# Tuning an antibody against a DUF2384 domain

The surface this antibody covers is a patch of helices, dotted with arginines and acidic side chains and flanked by loops, including the stretch near the N terminus. It belongs to a DUF2384 domain-containing protein from Nevskiales.

The target: MMQLKDDSRPATISPVKFASALDYQLQDFAALAHVHRNTVRNNPNSPDLQRFMRDSVRVLQAAADLRGSVGDALFWFRNHPIRDFDRKTADLLVSEGKTDAVLGYLDSLEAGATG

The starting antibody Fv: VH: EVQLQESGPSLVKPSQTLSLTCSVTGDSRSLLVWSWIRKFPGNKLEYMGYINLEGITYYHPSLKSRISITRDTSKNQYYLQLNSVTTEDTATYYCASAARRVWGAGTTVTVSS VL: DIVLTQSPATLSVTPGDSVSLSCRASQSVLYLLHWYQQKSHESPRLLIKYDDHLISGIPSRFSGSGSGTDFTLSINSVETEDFGMYFCQQSDELPRTFGGGTKLEIK

Folding the sequences together gives this model.
């Protein structure tokens, strides 16, 4: 997960690297981040875009820490319906501003609350 | 719910191998990744490495020639071996979940002649 | 390796004071910065993960903020149980590294 930083602005996340890691189509990524598709190419430092990617990286790292596999975390984030959240995927929940709830869910798995 | 207990010798001579065991209870599905962390005199913490659910390990580069982390999933036990120890390996050793919420009580190991 | 520099090394306060503890990274760790408390003769306890996510069961007087290279742990109205060591830890790059700690002690 360490290769998502923007080479020219290390405090920010590169949308190109992010989308490539998650295998997003541009339009789907833009919709999740609540930006126009042109923003992804032309304004990588958009606050909305960076917020979505920042929160996504936090959830991805937390999932990878539970299983020890970045690849499994990437697949889970985009594709796994979470029963406790109306079978929504983690990326959709982050898009909806529910990042803290997803992190709390992952905390509960670590503590053994769901087994 | 999930509990960790480190065990092993409290005193090891220089050049010997330090061997520690982490016994895990309450993780009936083996859902967590386990790591070893040590705290030196003077409150310096070092993340030593981990072993994941597939048996794949990561080791701190400064330790990789001397360290081995292994597991026995049937016993839910995780093992640290550190070869060729010196007095600089004197520390309190912890096992912890890789996500950092669950920690053992720690075991203090002194390396001395 | 990413170096985390915590300041101050020691912070002497009276219960009821509000405090801020600093952690500065030698390069950006984005938001992948975590805070622990360790009291004498205890194991570390995770307080906050990923910059600002408070762990369940940790009192709400604890909060985290920051991004990139500069991070802060804030304790609003310190209680007597809060005295001890505080460590930051980054998980952006391997090896994962810890700061040198800040000792919070009674004045």

H: and L: mark the antibody's heavy and light chains, and unprefixed residues are the target's. Numbering is sequential along each chain rather than following an antibody scheme. All structures and binding effects here are computed, not measured, and may be mistaken.

## 1. L:Leu30→Ile

What does moving a methyl branch do? In CDR-L1, L:Leu30 rests against Lys5 and Ile13.

Prediction: The mutant is expected to be a weaker binder, so the starting design remains the current lead. Isoleucine adds contacts with Ala11 and Thr12, but L:Leu32 loses Val57 and L:Tyr50 loses Gln61. Branching nearer the backbone may unsettle neighbouring packing.

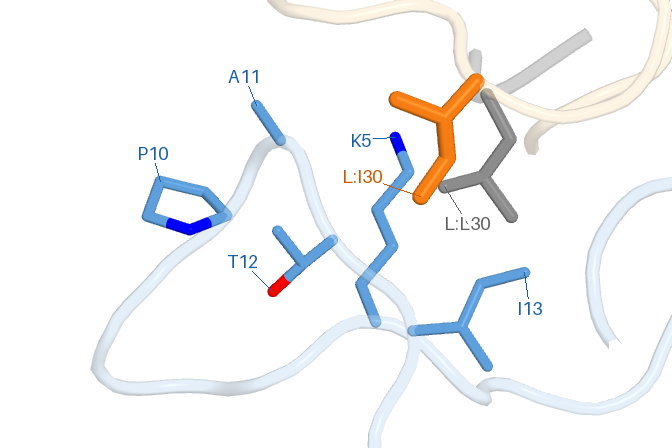
L:Leu30→Ile beside Lys5 and Pro10 to Ile13, with the old side chain gray, the new one orange and target residues blue. Here and below, any dashes link polar atoms that lie close in one sampled model; the description keeps to bonds found in a majority of the models.

## 2. H:Ala99→Gly

What happens when CDR-H3 sheds a methyl group? H:Ala99 packs against Glu110.

Prediction: A stronger binder is expected, and it becomes the current lead. The glycine backbone hydrogen-bonds to Glu110, while H:Val2 gains a backbone bond with Ala111. Glycine's small size and flexibility probably let the loop settle closer.

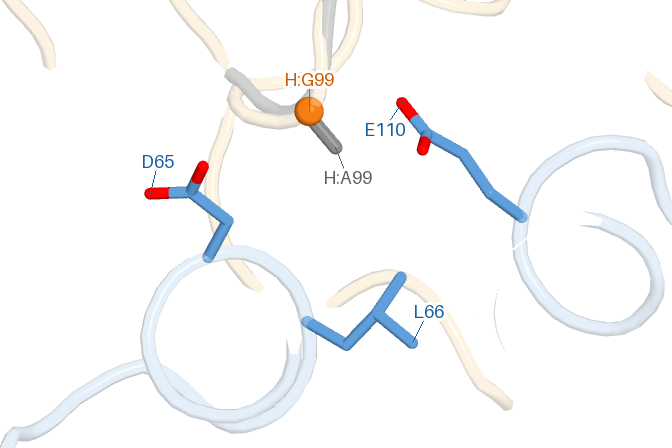
H:Ala99→Gly with Asp65, Leu66 and Glu110.

## 3. H:Ser30→His

How does a ring fare in CDR-H1, where H:Ser30 touches Leu109?

Prediction: This mutant is expected to be a stronger binder and takes over as the current lead. Histidine touches the same leucine, perhaps covering more of it. The contacts offer no clear explanation, and H:Arg101 even loses its bond to the Asp107 backbone.

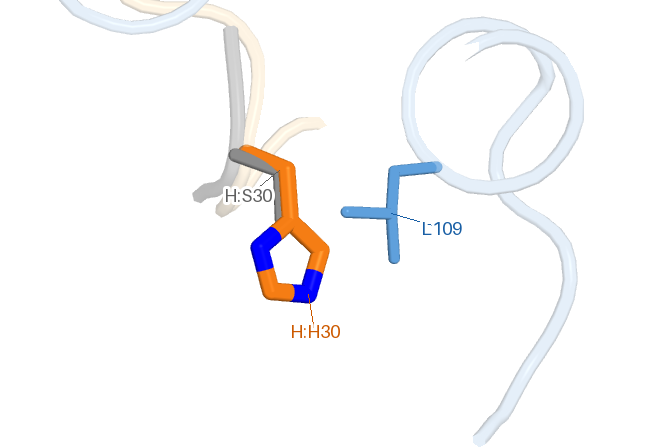
H:Ser30→His next to Leu109.

## 4. L:Ser91→Val

Can a nonpolar side chain stand in here? L:Ser91, in CDR-L3, hydrogen-bonds to Gln61 through both backbone and side chain.

Prediction: The result is expected to be a much weaker binder and is dropped. Valine only grazes Gln61, and some heavy-chain packing disappears too. Removing the hydroxyl likely leaves the glutamine's amide short of a partner.

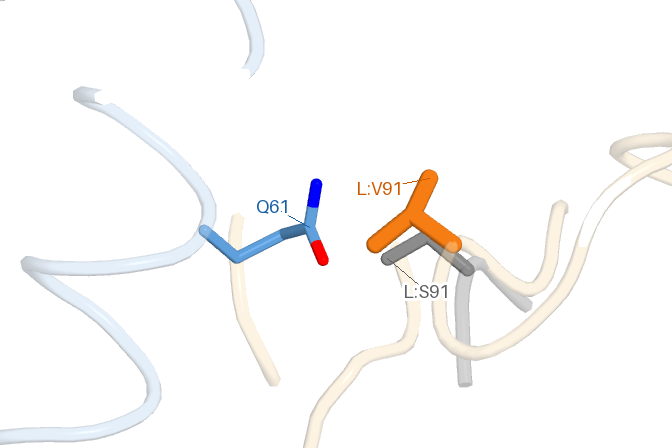
L:Ser91→Val facing Gln61.

## 5. H:Ser97→Leu, H:Gly99→Lys and L:Tyr50→Phe

What comes of trading two hydroxyls away and adding a charge? H:Ser97 and the H:Gly99 backbone hydrogen-bond to Glu110. In CDR-L2, L:Tyr50 lies against Arg58, Gln61, Ala62 and Leu103, and bonds to the Ala62 backbone.

Prediction: Together they are expected to make a much weaker binder, and none is kept. Lysine forms a salt bridge with Asp65, but both Glu110 bonds vanish. Phenylalanine keeps the packing without the Ala62 bond. The lost bonds may outweigh the bridge, though no single substitution can be blamed.

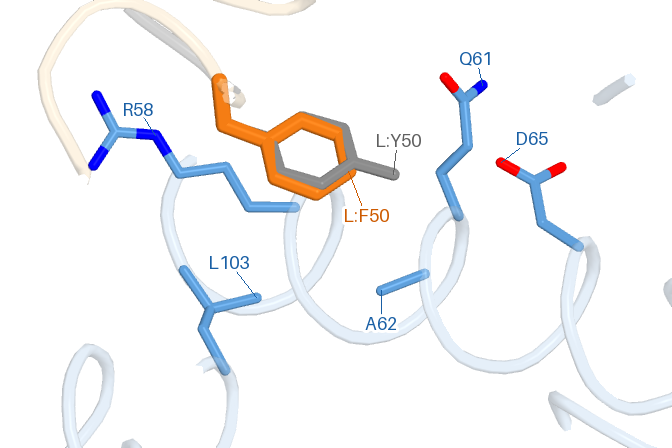
L:Tyr50→Phe among Arg58, Gln61, Ala62, Asp65 and Leu103.

## 6. L:Leu30→Ala

How much does size matter here? In the current lead, L:Leu30 spans Lys5, Ala11, Thr12 and Ile13.

Prediction: Trimming it is expected to give a much weaker binder, so leucine stays. Alanine makes no lasting contact, and L:Ser28 loses its bond to the Pro10 backbone. Given the isoleucine result, both reach and shape seem to count.

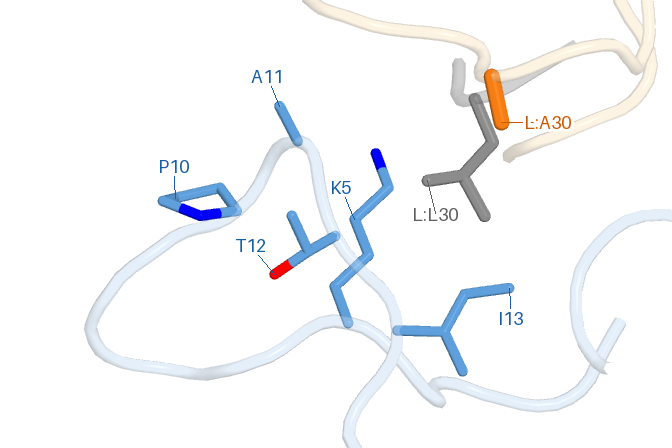
L:Leu30→Ala beside Lys5 and Pro10 to Ile13.

## 7. H:Gly99→Tyr

What does an aromatic side chain do where H:Gly99 offers just a backbone bond to Glu110?

Prediction: The mutant is expected to be a far weaker binder, and glycine is retained. Tyrosine keeps that bond and reaches Ala62, Asp65, Leu66, Leu106 and Asp107. However, H:Arg100 loses its backbone bond to Glu110, and H:Val2 lets go of Ala111. The ring probably gains its contacts by displacing its neighbours.

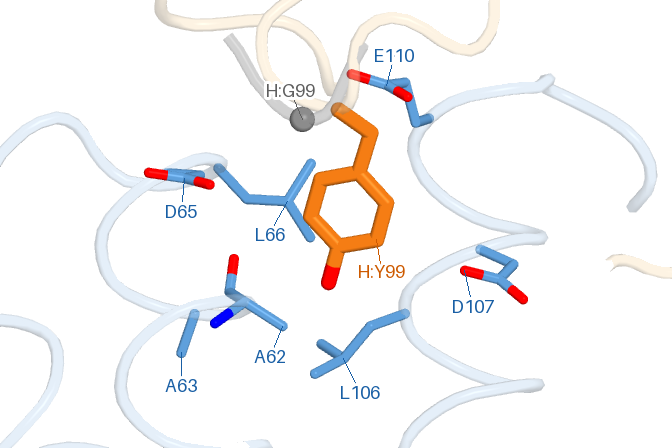
H:Gly99→Tyr with Ala62, Ala63, Asp65, Leu66, Leu106, Asp107 and Glu110.

## 8. L:Tyr31→Gly, L:His53→Tyr and L:Arg96→Tyr

What if the light chain's tyrosines are redistributed? L:Tyr31 leans on Arg54, L:His53 hydrogen-bonds to Asp100 and Asp107, and L:Arg96 pairs with Asp65.

Prediction: A much weaker binder is expected, leaving the current lead in place. L:Tyr53 bonds to the Gly104 backbone instead of the aspartates, while L:Gly31 and L:Tyr96 hardly reach the target. Asp65 loses its salt bridges to both L:Arg96 and H:Arg100. Stranding these acidic groups is a plausible cost, but the three effects cannot be separated.

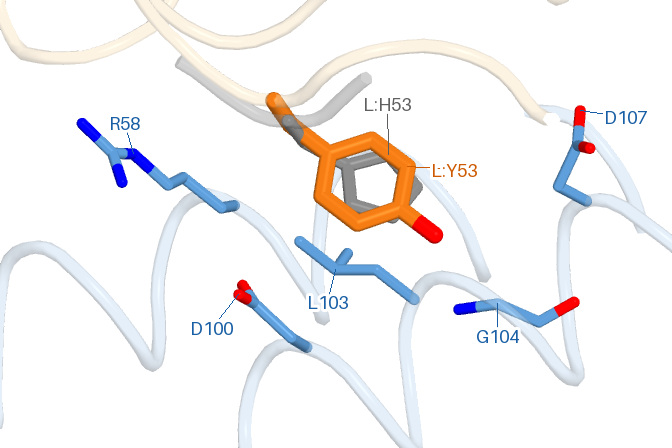
L:His53→Tyr near Arg58, Asp100, Leu103, Gly104 and Asp107.

## 9. L:Tyr50→Asp

How does a negative charge fare near Arg58? L:Tyr50 packs against that arginine, Gln61, Ala62 and Leu103, with hydrogen bonds to Arg58 and Ala62.

Prediction: This is expected to be a much weaker binder and is set aside. No reliable bound arrangement emerges, so the new contacts are unknown. A short, charged side chain presumably cannot replace the ring's broad packing.

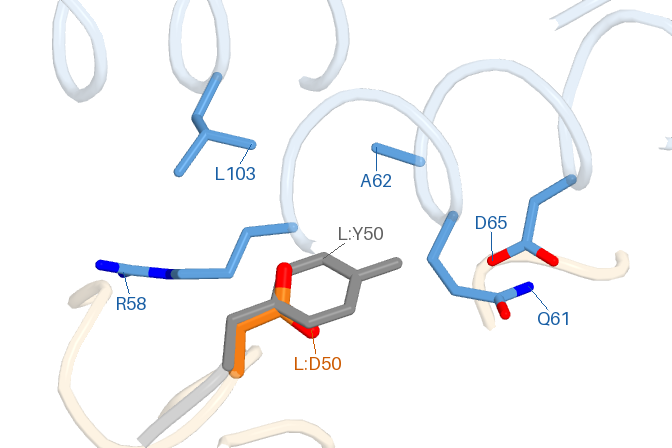
L:Tyr50→Asp with Arg58, Gln61, Ala62, Asp65 and Leu103.

## 10. H:Leu31→Ile, H:Leu32→Asn and L:Asp92→Leu

What follows from reshuffling polar and nonpolar groups? H:Leu31 touches Glu110, H:Leu32 packs on Leu66 and Arg67 with a backbone bond to Leu66, and L:Asp92 forms a salt bridge with Lys5.

Prediction: The combination is expected to be a stronger binder, and all three enter the current lead. Isoleucine still touches Glu110. Asparagine adds hydrogen bonds to the backbone of Leu66 and Arg67, at a helix end where free carbonyls often welcome donors. L:Leu92 lies against Met1 and Lys5, which loses its bridges to positions L:92 and L:93. Any of these substitutions could contribute to the gain.

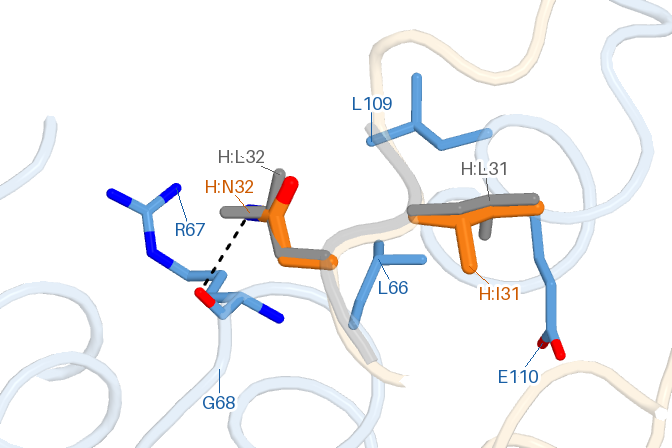
H:Leu32→Asn and H:Leu31→Ile near Leu66, Arg67, Gly68, Leu109 and Glu110.

## 11. H:Asn52→Lys, L:Tyr31→Phe and L:Tyr50→His

Are two different rings and a longer donor interchangeable with the originals? In CDR-H2, H:Asn52 bonds to the Gly68 backbone. L:Tyr31 touches Arg54 and Arg58, and L:Tyr50 spans Arg58, Gln61, Ala62 and Leu103.

Prediction: The trio is expected to yield a much weaker binder and is discarded. Lysine keeps the Gly68 bond and phenylalanine adds Ile13 and Val57, but histidine loses Gln61, Leu103 and the Ala62 hydrogen bond. The smaller ring is a suspect, although it is not tested alone.

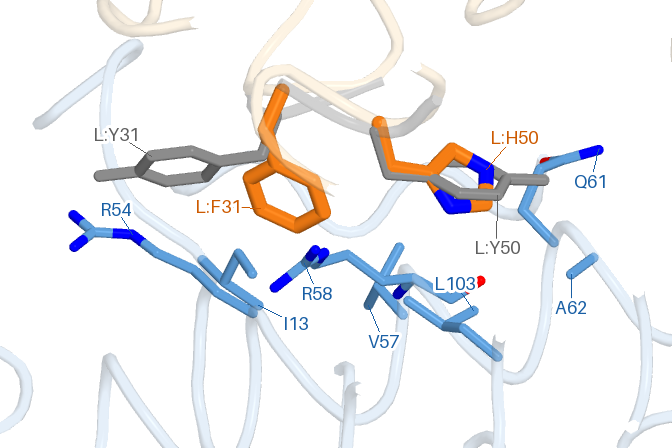
L:Tyr50→His and L:Tyr31→Phe with Ile13, Arg54, Val57, Arg58, Gln61, Ala62 and Leu103.

## 12. H:Asn52→Glu, L:Leu30→Arg and L:His53→Tyr

What do two new charges and a larger ring bring? H:Asn52 bonds to Gly68, L:Leu30 covers Lys5, Ala11 and Ile13, and L:His53 bonds to Asp100 and Asp107.

Prediction: Expect a much weaker binder, with the current lead unchanged. The complex cannot be modelled with confidence, so reasons are speculative. Glutamate cannot ordinarily donate a hydrogen bond to Gly68, and arginine would put a positive charge near Lys5.

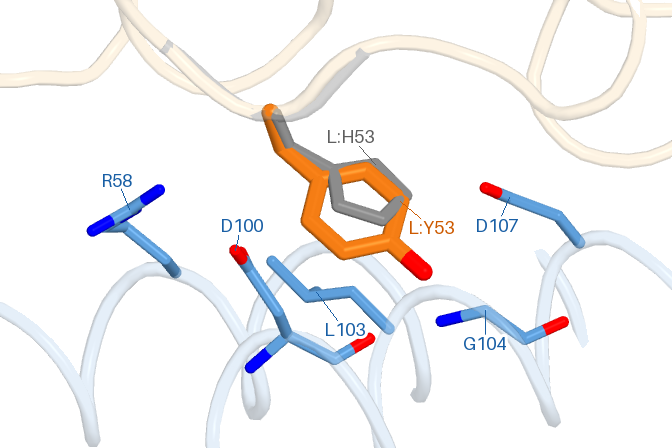
L:His53→Tyr laid onto the earlier design's pose, with Arg58, Asp100, Leu103, Gly104 and Asp107.

## 13. H:Ala98→Thr, H:Arg101→Trp and L:Ser28→Met

How does extra bulk sit at these sites? H:Ala98 touches Asp65, H:Arg101 bonds to Glu110 through its backbone, and L:Ser28 hydrogen-bonds to Lys5 and Pro10.

Prediction: This mutant is expected to be a far weaker binder and goes no further. Threonine still touches Asp65, tryptophan packs on Asp107, Glu110 and Ala111, and methionine gives up the Pro10 bond. Glu110 loses hydrogen bonds from H:97, H:100 and H:101, suggesting that the combination disturbs CDR-H3.

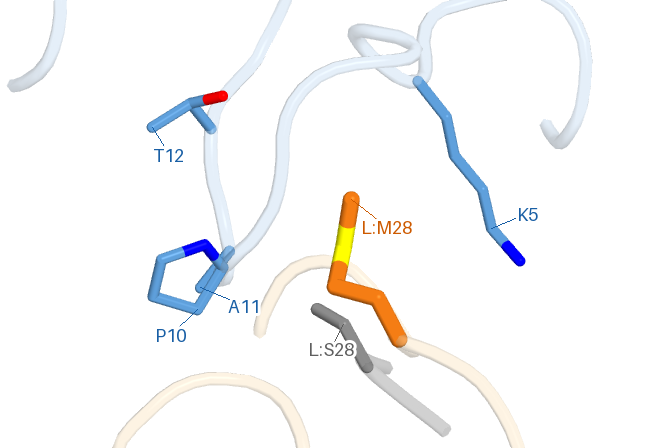
L:Ser28→Met beside Lys5, Pro10, Ala11 and Thr12.

## 14. H:Asn32→His

What changes with a different hydrogen-bond donor? The H:Asn32 side chain bonds to the backbone of Leu66 and Arg67.

Prediction: The mutant is expected to be about as strong a binder, and asparagine stays. Histidine drops the side-chain bond to Leu66 but preserves the packing and the Arg67 bond, which apparently suffices.

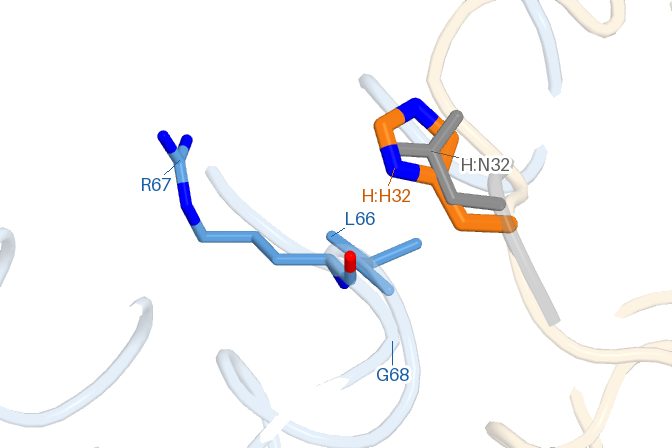
H:Asn32→His with Leu66, Arg67 and Gly68.

## 15. L:Leu92→Gln

Does polarity matter where L:Leu92 touches Met1 and Lys5?

Prediction: Neither a stronger nor a weaker binder is expected, so leucine is kept. Glutamine touches only Lys5, which suggests that the Met1 contact adds little.

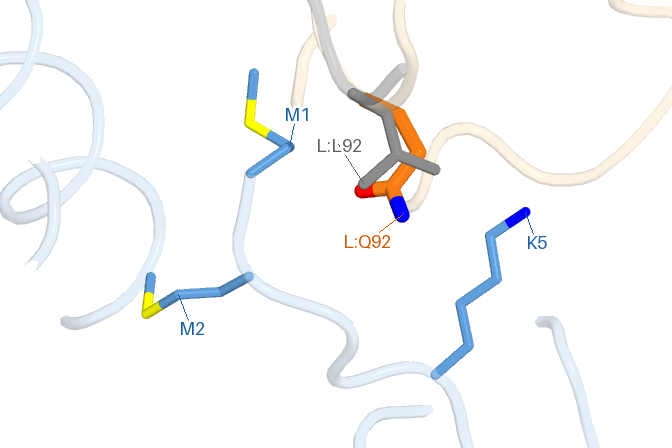
L:Leu92→Gln near Met1, Met2 and Lys5.

## What this target wants

The best design is mutant 10, expected to be a much stronger binder than the start. It carries H:Ser30→His, H:Leu31→Ile, H:Leu32→Asn, H:Ala99→Gly and L:Asp92→Leu.

Its sequence: VH: EVQLQESGPSLVKPSQTLSLTCSVTGDSRHINVWSWIRKFPGNKLEYMGYINLEGITYYHPSLKSRISITRDTSKNQYYLQLNSVTTEDTATYYCASAGRRVWGAGTTVTVSS VL: DIVLTQSPATLSVTPGDSVSLSCRASQSVLYLLHWYQQKSHESPRLLIKYDDHLISGIPSRFSGSGSGTDFTLSINSVETEDFGMYFCQQSLELPRTFGGGTKLEIK

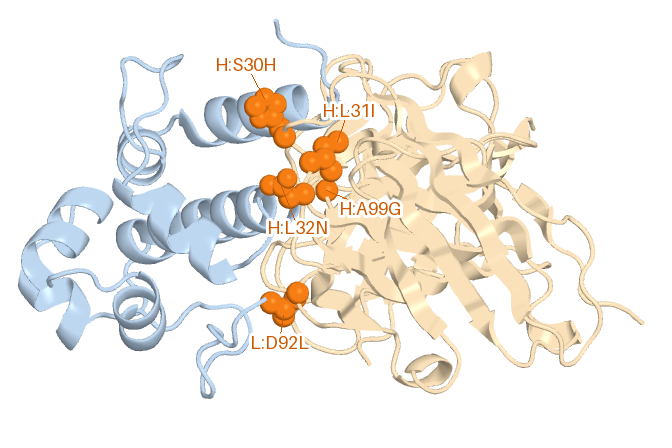
The final complex, with the target pale blue, the antibody pale orange and side chains that differ from the start as orange spheres.

On the heavy chain, the predictions favor a compact CDR-H3, with glycine at H:99 and hydrogen bonds to Glu110 from H:Ser97 and the loop's backbone. They also favor histidine over serine at H:30, against Leu109. Asparagine and histidine serve equally at H:32.

On the light chain, they favor leucine at L:30 against the N-terminal loop, tyrosine at L:50 between Arg58 and Leu103, and serine at L:91 for Gln61. L:92 accepts leucine or glutamine. L:His53 and L:Arg96 look worth keeping as partners for the target's aspartates, though they are changed only in combinations.

The predictions argue against bulk at H:99, a shorter or beta-branched residue at L:30, aspartate at L:50 and valine at L:91. Extra contacts are a poor bargain when they cost the neighbouring residues their hydrogen bonds.